User: The target is a cupredoxin family copper-binding protein from Alphaproteobacteria.

Target sequence: MVTVASVTRAAAPPAAAAVRIDNFTFKDPVVTVKPGTTVTWTNGDDIPHTVVSKDGAFKSKVLDTGDRFSFTFAKPGKFGYYCSLHPHMTGTIIVRA

Starting nanobody, numbered sequentially along the chain: EVQLLESGGGEVQPGGSLRLSCAASGFTFDDFNMSWYRQAPGKQREWVSVIFPDGITEYAESVKGRFTISRDNAKNTLYLQMSSLRAEDTAVYYCAKDGFDYRSGRKKGNNYWGQGTLVTVKP

Predicted complex (target, then binder):
């Protein structure tokens, strides 16, 4: 009989969050994360979108269907963003401890 | 009913130029972003360029500087001027209307693609 020992303490995974883009909408339009979290946007629409911060902190390339963009939020704050191809498409990342 | 009819495709040598046209009907052309897409054999359809109702444009990096999108709102016609063509530009090119009503800032209707026009860049 083979005894399998489990490793019971692994390092915590890096903080991560996901935002899906679909039907001209950021599908969690307000997301709260801790400092150090990487947020990944994935375009699930059959038309392209962008992720552009209102304050200039980040700007994706044009994301075709299935494309992804990631940004790591190091500092607390509120970070509004929009799709530059569809400017009324907006979202907010809230970063707080 | 939305209709999008592309024309102007054909065979061209590398470095050559073509101009694509798309006749649109069945919607208020002036209210919507209009786009070109392309699909190479065995690949997924990919976005090429968009033009806003007010004439602002964006391009995929692979075509920036070589392709020019334009629209004539009086004729309900979308154009794509292609130059410095390369073998990787070989594809069926589709005219598209997205469903986003620029005036209201909301989705209004579906996205539509035309039947496409074939562009072949010879080796």
């Amino acid at each position: 009989m083979v005894t399998v020992a489990s490793v019971t303490r692994a390092a915590a995974p890096p903080a991560a969050a996901a935002v899906r883009i679909d039907n001209f909408t950021f599908k969690d339009p307000v997301v709260t994360v801790k400092p150090g979290t990487t947020v990944t946007w994935t375009n699930g629409d059959d038309i392209p979108h962008t992720v552009v911060s209102k304050d200039g902190a980040f700007k994706s390339k044009v994301l075709d269907t299935g494309d992804r963009f990631s940004f790591t939020f190091a500092k607390p704050g509120k970070f509004g963003y929009y799709c530059s191809l569809h400017p009324h498409m907006t979202g907010t990342i809230i970063v707080r401890a | 009913e939305v209709q999008l009819l592309e024309s102007g495709g054909g065979e061209v040598q590398p470095g050559g130029s073509l101009r694509l046209s798309c006749a649109a009907s069945g919607f208020t052309f002036d209210d919507f972003n209009m786009s070109w897409y392309r699909q190479a054999p065995g690949k997924q359809r990919e976005w090429v360029s968009v033009i806003f109702p007010d004439g602002i444009t964006e391009y995929a990096e692979s075509v920036k500087g070589r392709f020019t999108i334009s629209r004539d709102n009086a004729k309900n016609t979308l154009y794509l001027q292609m130059s410095s063509l390369r073998a990787e530009d070989t594809a069926v090119y589709y005219c598209a209307k997205d469903g986003f009503d620029y005036r209201s800032g909301r989705k209004k209707g579906n996205n539509y693609w035309g039947q496409g026009t074939l562009v072949t860049v010879k080796p």

Advisor: All structures and binding effects discussed here are computed, not measured.

User: What happens in the first round, with binder aspartate 98 to leucine?

Advisor: It is predicted to diminish binding sharply. Asp98, in CDR3, lies against target Phe24 and hydrogen-bonds to target His86. With leucine, no reliable binding arrangement emerges, perhaps because its side chain cannot make that bond. The starting nanobody remains the parent sequence.

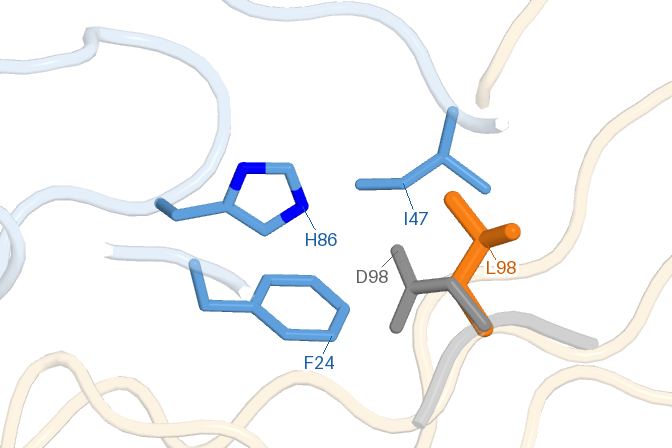
Aspartate 98 to leucine, overlaid on the earlier pose, with the old side chain gray, the new one orange, and target Phe24, Ile47 and His86 blue. These views use one predicted model apiece and draw its polar contacts as dashes; a bond that most other predictions lack is treated as absent in the text.

User: What about tyrosine 102 to valine?

Advisor: It outperforms in silico and joins the parent sequence. Tyr102, in CDR3, only grazes target Pro87 and His88, and the smaller valine makes no lasting contact. The ring seems dispensable, though the contacts do not explain the gain.

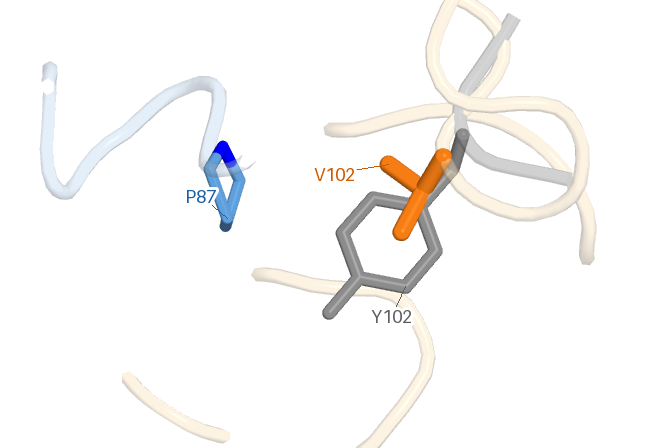
Tyrosine 102 to valine, with target Pro87.

User: And glycine 99 to asparagine?

Advisor: This is computed to be highly unfavorable. Gly99, in CDR3, just brushes target Phe24, yet the variant cannot be placed on the target with confidence. The loop may need glycine's small size or backbone freedom.

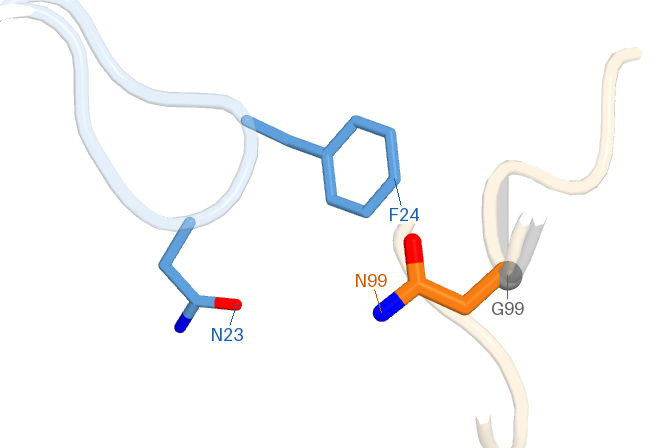
Glycine 99 to asparagine, overlaid on the earlier pose, with target Asn23 and Phe24.

User: How does phenylalanine 52 to threonine fare?

Advisor: It is predicted to boost binding. Phe52, in CDR2, rests on target Leu85, whereas threonine has no steady partner. Elsewhere, binder Val50 now meets that leucine, binder Asn33 hydrogen-bonds to target His86, and binder Tyr37 bonds to the backbone of target Asp46. Removing the ring may let its neighbors settle closer. The parent sequence now carries Thr52 and Val102.

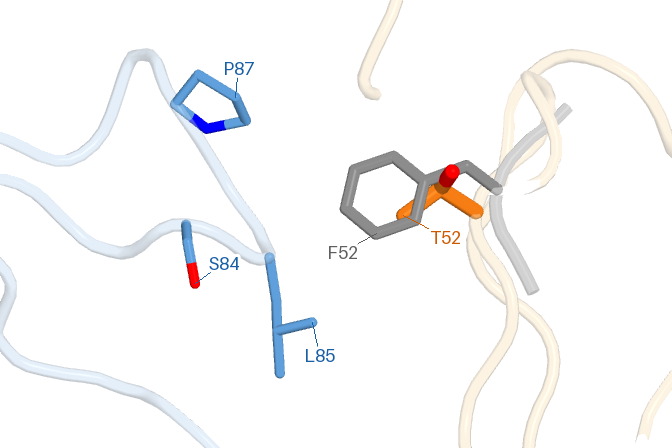
Phenylalanine 52 to threonine, with target Ser84, Leu85 and Pro87.

User: What does phenylalanine 100 to tyrosine do?

Advisor: It is computed to be neutral, so Phe100 stays in CDR3. Both rings sit against target Phe24 and His86. Tyrosine adds hydrogen bonds to the backbone and side chain of target His88, but binder Asn33 loses its bond to target His86, possibly offsetting them.

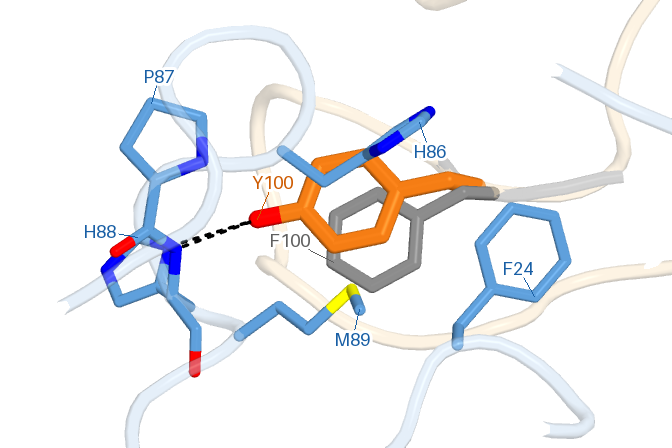
Phenylalanine 100 to tyrosine, with target Phe24, His86, Pro87, His88 and Met89.

User: And asparagine 111 to leucine?

Advisor: It underperforms badly in silico. Asn111, in CDR3, hydrogen-bonds to target Asp46 and touches target Ile47. Leucine touches both but cannot form the bond, and binder Trp113 loses contact with both. A nonpolar side chain seems poorly suited beside this acidic residue.

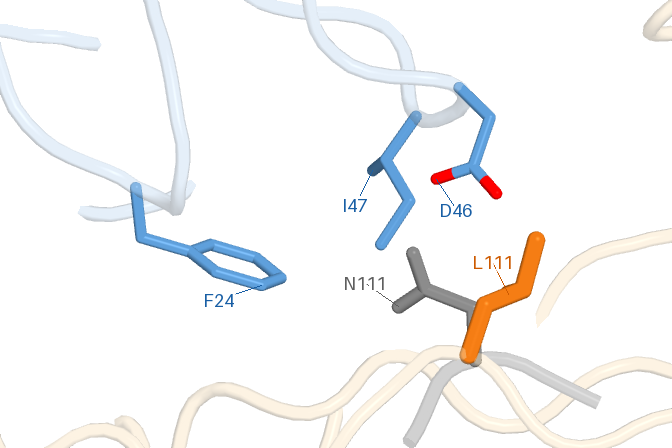
Asparagine 111 to leucine, with target Phe24, Asp46 and Ile47.

User: What comes of glycine 105 to threonine?

Advisor: The replacement is predicted to diminish binding greatly. Gly105, in CDR3, skims target His88, while threonine holds no stable contact. Binder Asn33 and Lys107 lose their hydrogen bonds to target His86 and Asn23, respectively, and binder Asp98 leaves target Ile47. These scattered losses suggest that a branched residue reshapes the loop.

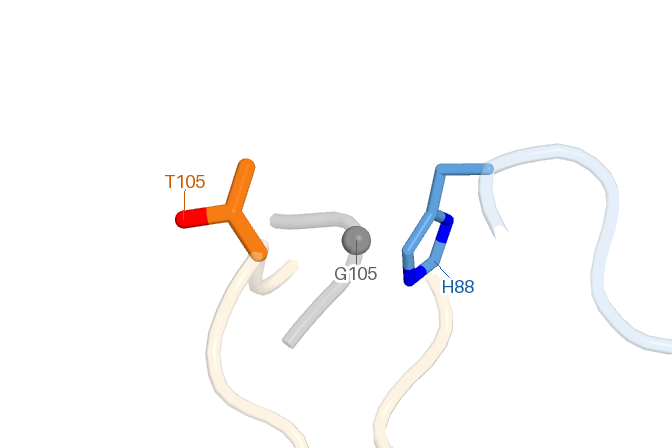
Glycine 105 to threonine, with target His88.

User: How about phenylalanine 100 to valine?

Advisor: It is computed to be unfavorable. Valine still meets target Phe24 but no longer reaches target His86, probably because it is too short. Binder Asp98 also parts from target Ile47, and binder Lys107 from target Phe24.

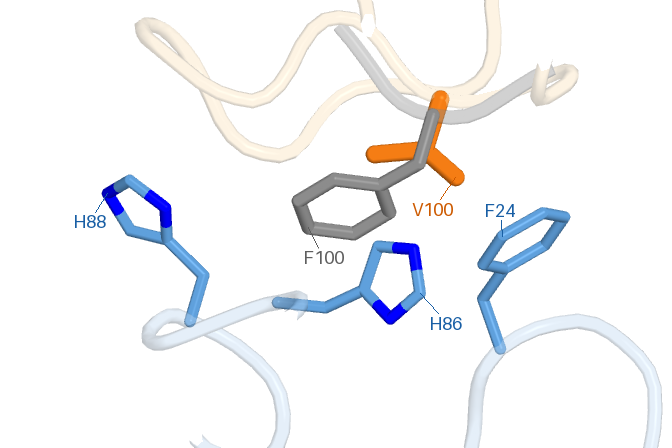
Phenylalanine 100 to valine, with target Phe24, His86 and His88.

User: And phenylalanine 100 to aspartate?

Advisor: This underperforms in silico. Aspartate keeps the contacts with target Phe24 and His86, but a carboxylate is probably a poorer partner for their rings. Nearby contacts also shift: binder Lys107 lets go of target Asn23 and Phe24, binder Lys108 meets the latter, and the backbone of target Asp46 bonds to binder Asn111 instead of binder Tyr37.

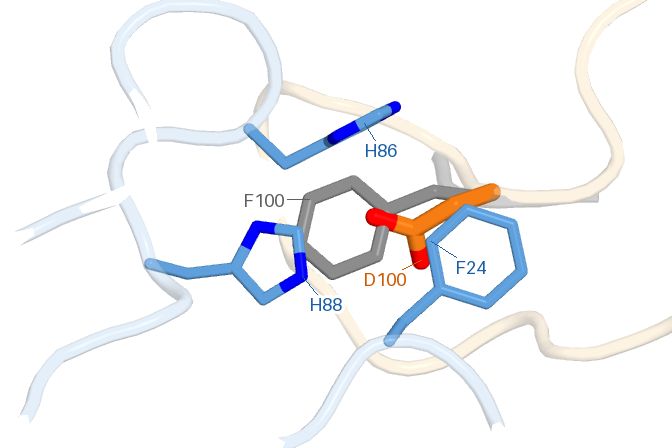
Phenylalanine 100 to aspartate, with target Phe24, His86 and His88.

User: What happens with asparagine 33 to proline?

Advisor: Predicted binding is essentially unchanged, and the parent sequence keeps Asn33. This CDR1 residue hydrogen-bonds to target His86 and the backbone of target Leu85, both of which proline merely brushes. New packing, of binder Thr52 on target Leu85 and binder Asp98 on target His86, may compensate, although binder Asp98 leaves target Ile47.

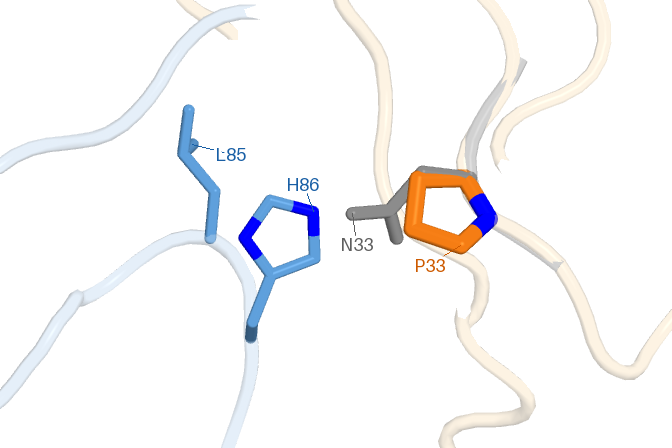
Asparagine 33 to proline, with target Leu85 and His86.

User: And the round with glutamate 58 to leucine?

Advisor: It performs about the same in silico and is not kept. Glu58, in CDR2, lies against target Val62, and leucine also reaches target Leu85. Binder Phe100 and Val102 pick up target Pro87, while binder Asn33 loses its bond to target His86. The added nonpolar contact brings no net predicted benefit.

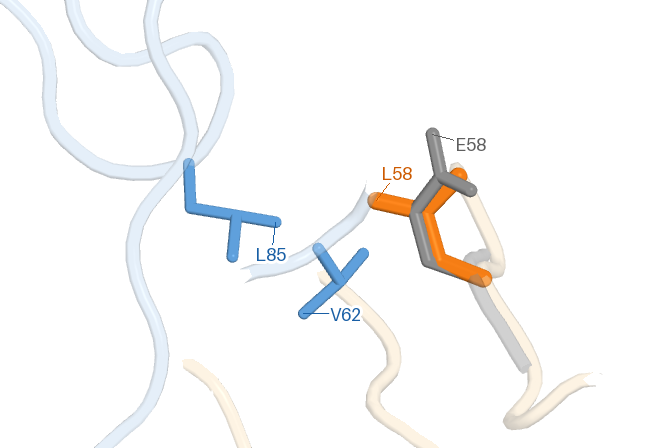
Glutamate 58 to leucine, with target Val62 and Leu85.

User: What about asparagine 111 to threonine?

Advisor: It is computed to be strongly unfavorable. Threonine preserves both the hydrogen bond to target Asp46 and the contact with target Ile47, but binder Trp113 loses that isoleucine, as it does with leucine here. Asparagine's exact shape may therefore matter for seating this framework tryptophan.

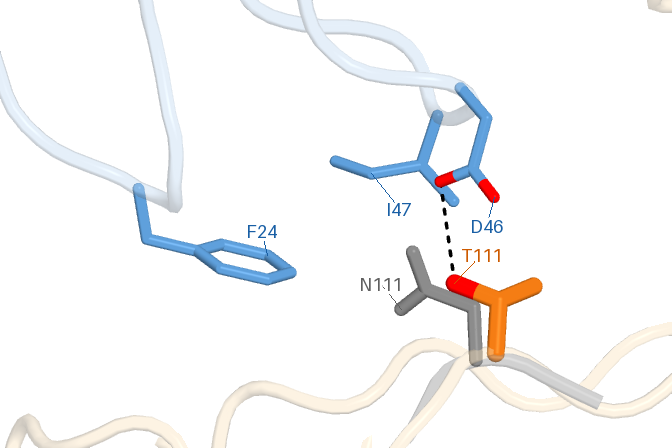
Asparagine 111 to threonine, with target Phe24, Asp46 and Ile47.

User: How does valine 50 to tryptophan do?

Advisor: It underperforms by a wide margin in silico. Either side chain at this CDR2 position touches target Leu85, but with tryptophan, binder Asn33 loses its bond to target His86. That loss also occurs in neutral rounds, so crowding by the large ring is a likelier cause.

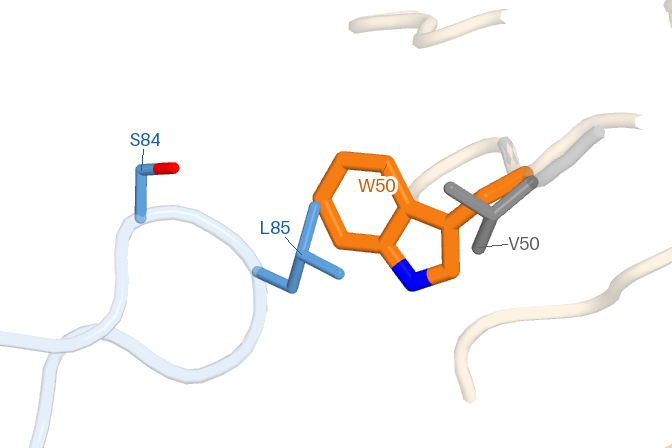
Valine 50 to tryptophan, with target Ser84 and Leu85.

User: And phenylalanine 100 to lysine?

Advisor: This is predicted to diminish binding. Lysine still lies along target Phe24 and His86, and binder Asp98 gains packing on that histidine. A flexible, charged chain presumably matches this patch less well than a flat ring.

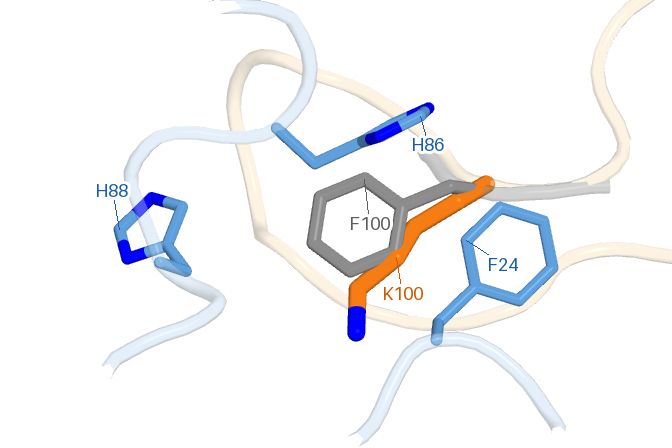
Phenylalanine 100 to lysine, with target Phe24, His86 and His88.

User: What does glycine 99 to asparagine do in the current parent sequence?

Advisor: It is again computed to be highly unfavorable. This time asparagine rests against target Phe24, which glycine hardly reaches, but binder Trp113 loses target Ile47. Accommodating a side chain here may distort CDR3.

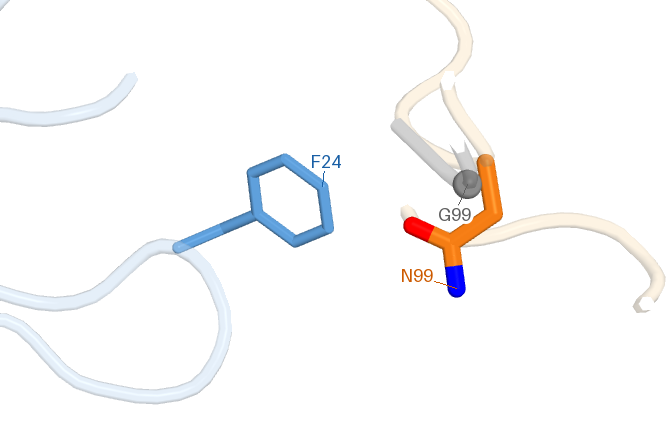
Glycine 99 to asparagine, with target Phe24.

User: How about aspartate 98 to glutamine?

Advisor: It is predicted to diminish binding severely. Glutamine retains the hydrogen bond to target His86 and the contact with target Ile47, but gives up target Phe24, and binder Trp113 slips off the isoleucine. The bond alone appears insufficient, so aspartate's charge or shorter reach may matter.

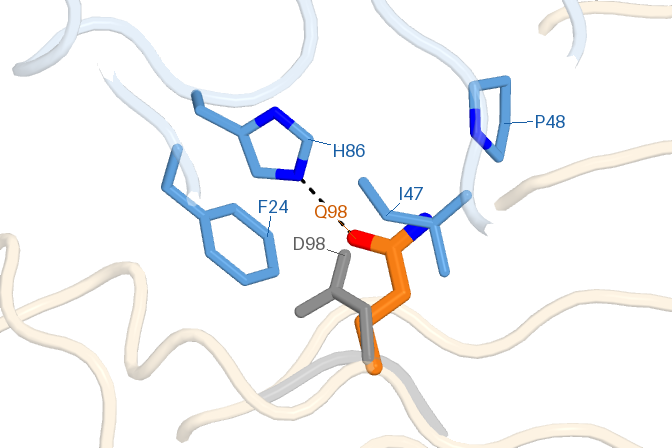
Aspartate 98 to glutamine, with target Phe24, Ile47, Pro48 and His86.

User: And aspartate 98 to leucine in this parent sequence?

Advisor: Once more, it underperforms heavily in silico. Aspartate touches target Phe24 and Ile47 and bonds to target His86, whereas the leucine variant finds no dependable placement. This again suggests a need for a short, acidic side chain.

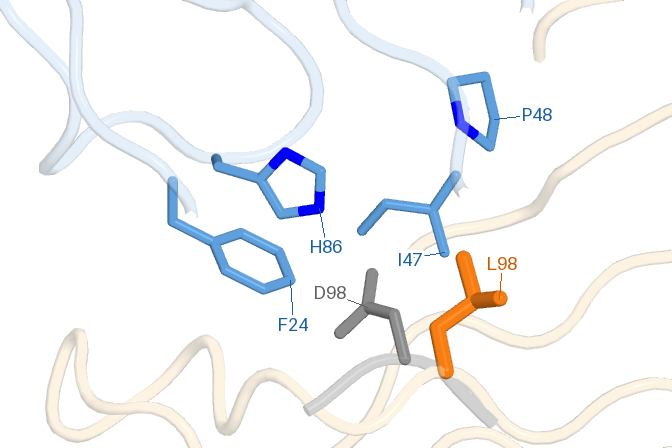
Aspartate 98 to leucine, overlaid on the earlier pose, with target Phe24, Ile47, Pro48 and His86.

User: What about phenylalanine 100 to tryptophan?

Advisor: It is predicted to boost binding and enters the parent sequence. Tryptophan keeps target Phe24 and His86 and extends to target Met89. Its broader ring plausibly covers more nonpolar surface while preserving the aromatic character that valine, aspartate and lysine lack.

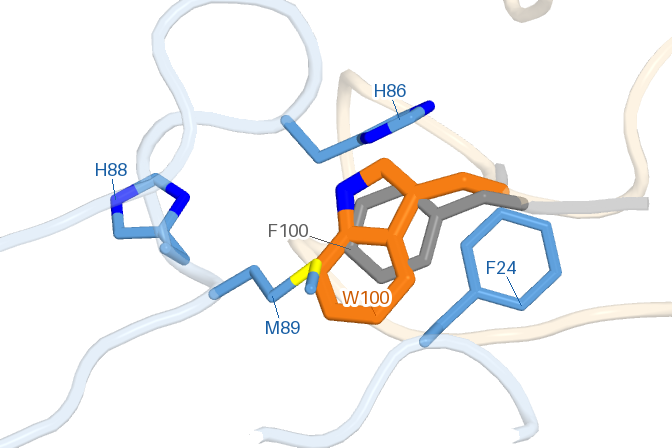
Phenylalanine 100 to tryptophan, with target Phe24, His86, His88 and Met89.

User: Which design comes out best overall?

Advisor: The one combining phenylalanine 52 to threonine, phenylalanine 100 to tryptophan and tyrosine 102 to valine. It far outperforms the start in silico, and its interface is predicted with confidence.

Final sequence: EVQLLESGGGEVQPGGSLRLSCAASGFTFDDFNMSWYRQAPGKQREWVSVITPDGITEYAESVKGRFTISRDNAKNTLYLQMSSLRAEDTAVYYCAKDGWDVRSGRKKGNNYWGQGTLVTVKP

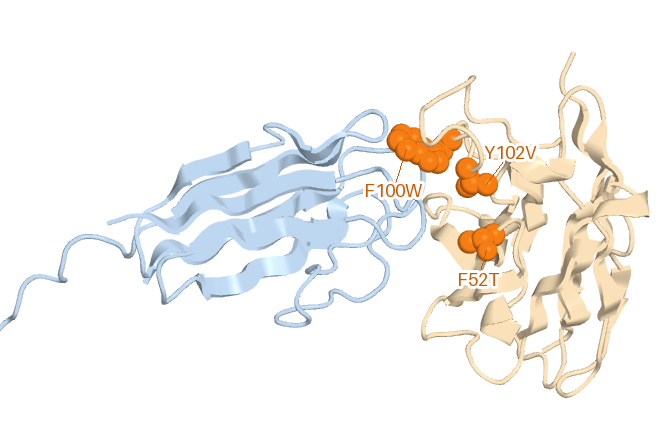
The whole final complex, with the target pale blue, the binder pale orange and the side chains that differ from the start as orange spheres.

User: What does this target want from a binder?

Advisor: The predictions favor an aromatic residue at binder position 100, ideally tryptophan, against the target's loop residues Phe24, His86 and Met89. They also favor short, polar hydrogen-bonding partners: binder Asp98 for target His86, and binder Asn111 for target Asp46. Modest side chains suit binder positions 50, 52 and 102, with Val50 covering target Leu85.

Other modelled contacts come from residues that no round replaces. Binder Trp47 meets target Pro48, Val62 and Asp64, and binder Trp113 covers target Asp46 and Ile47. Binder Tyr37 bonds to the backbone of target Asp46, and binder Lys107 engages target Asn23 and Phe24.

On the binder, proline at 33 and leucine at 58 are tolerated without computed gain. The predictions argue against replacing Asp98, Asn111, Gly99 or Gly105, putting a bulky ring at 50, or using a small or charged side chain at 100.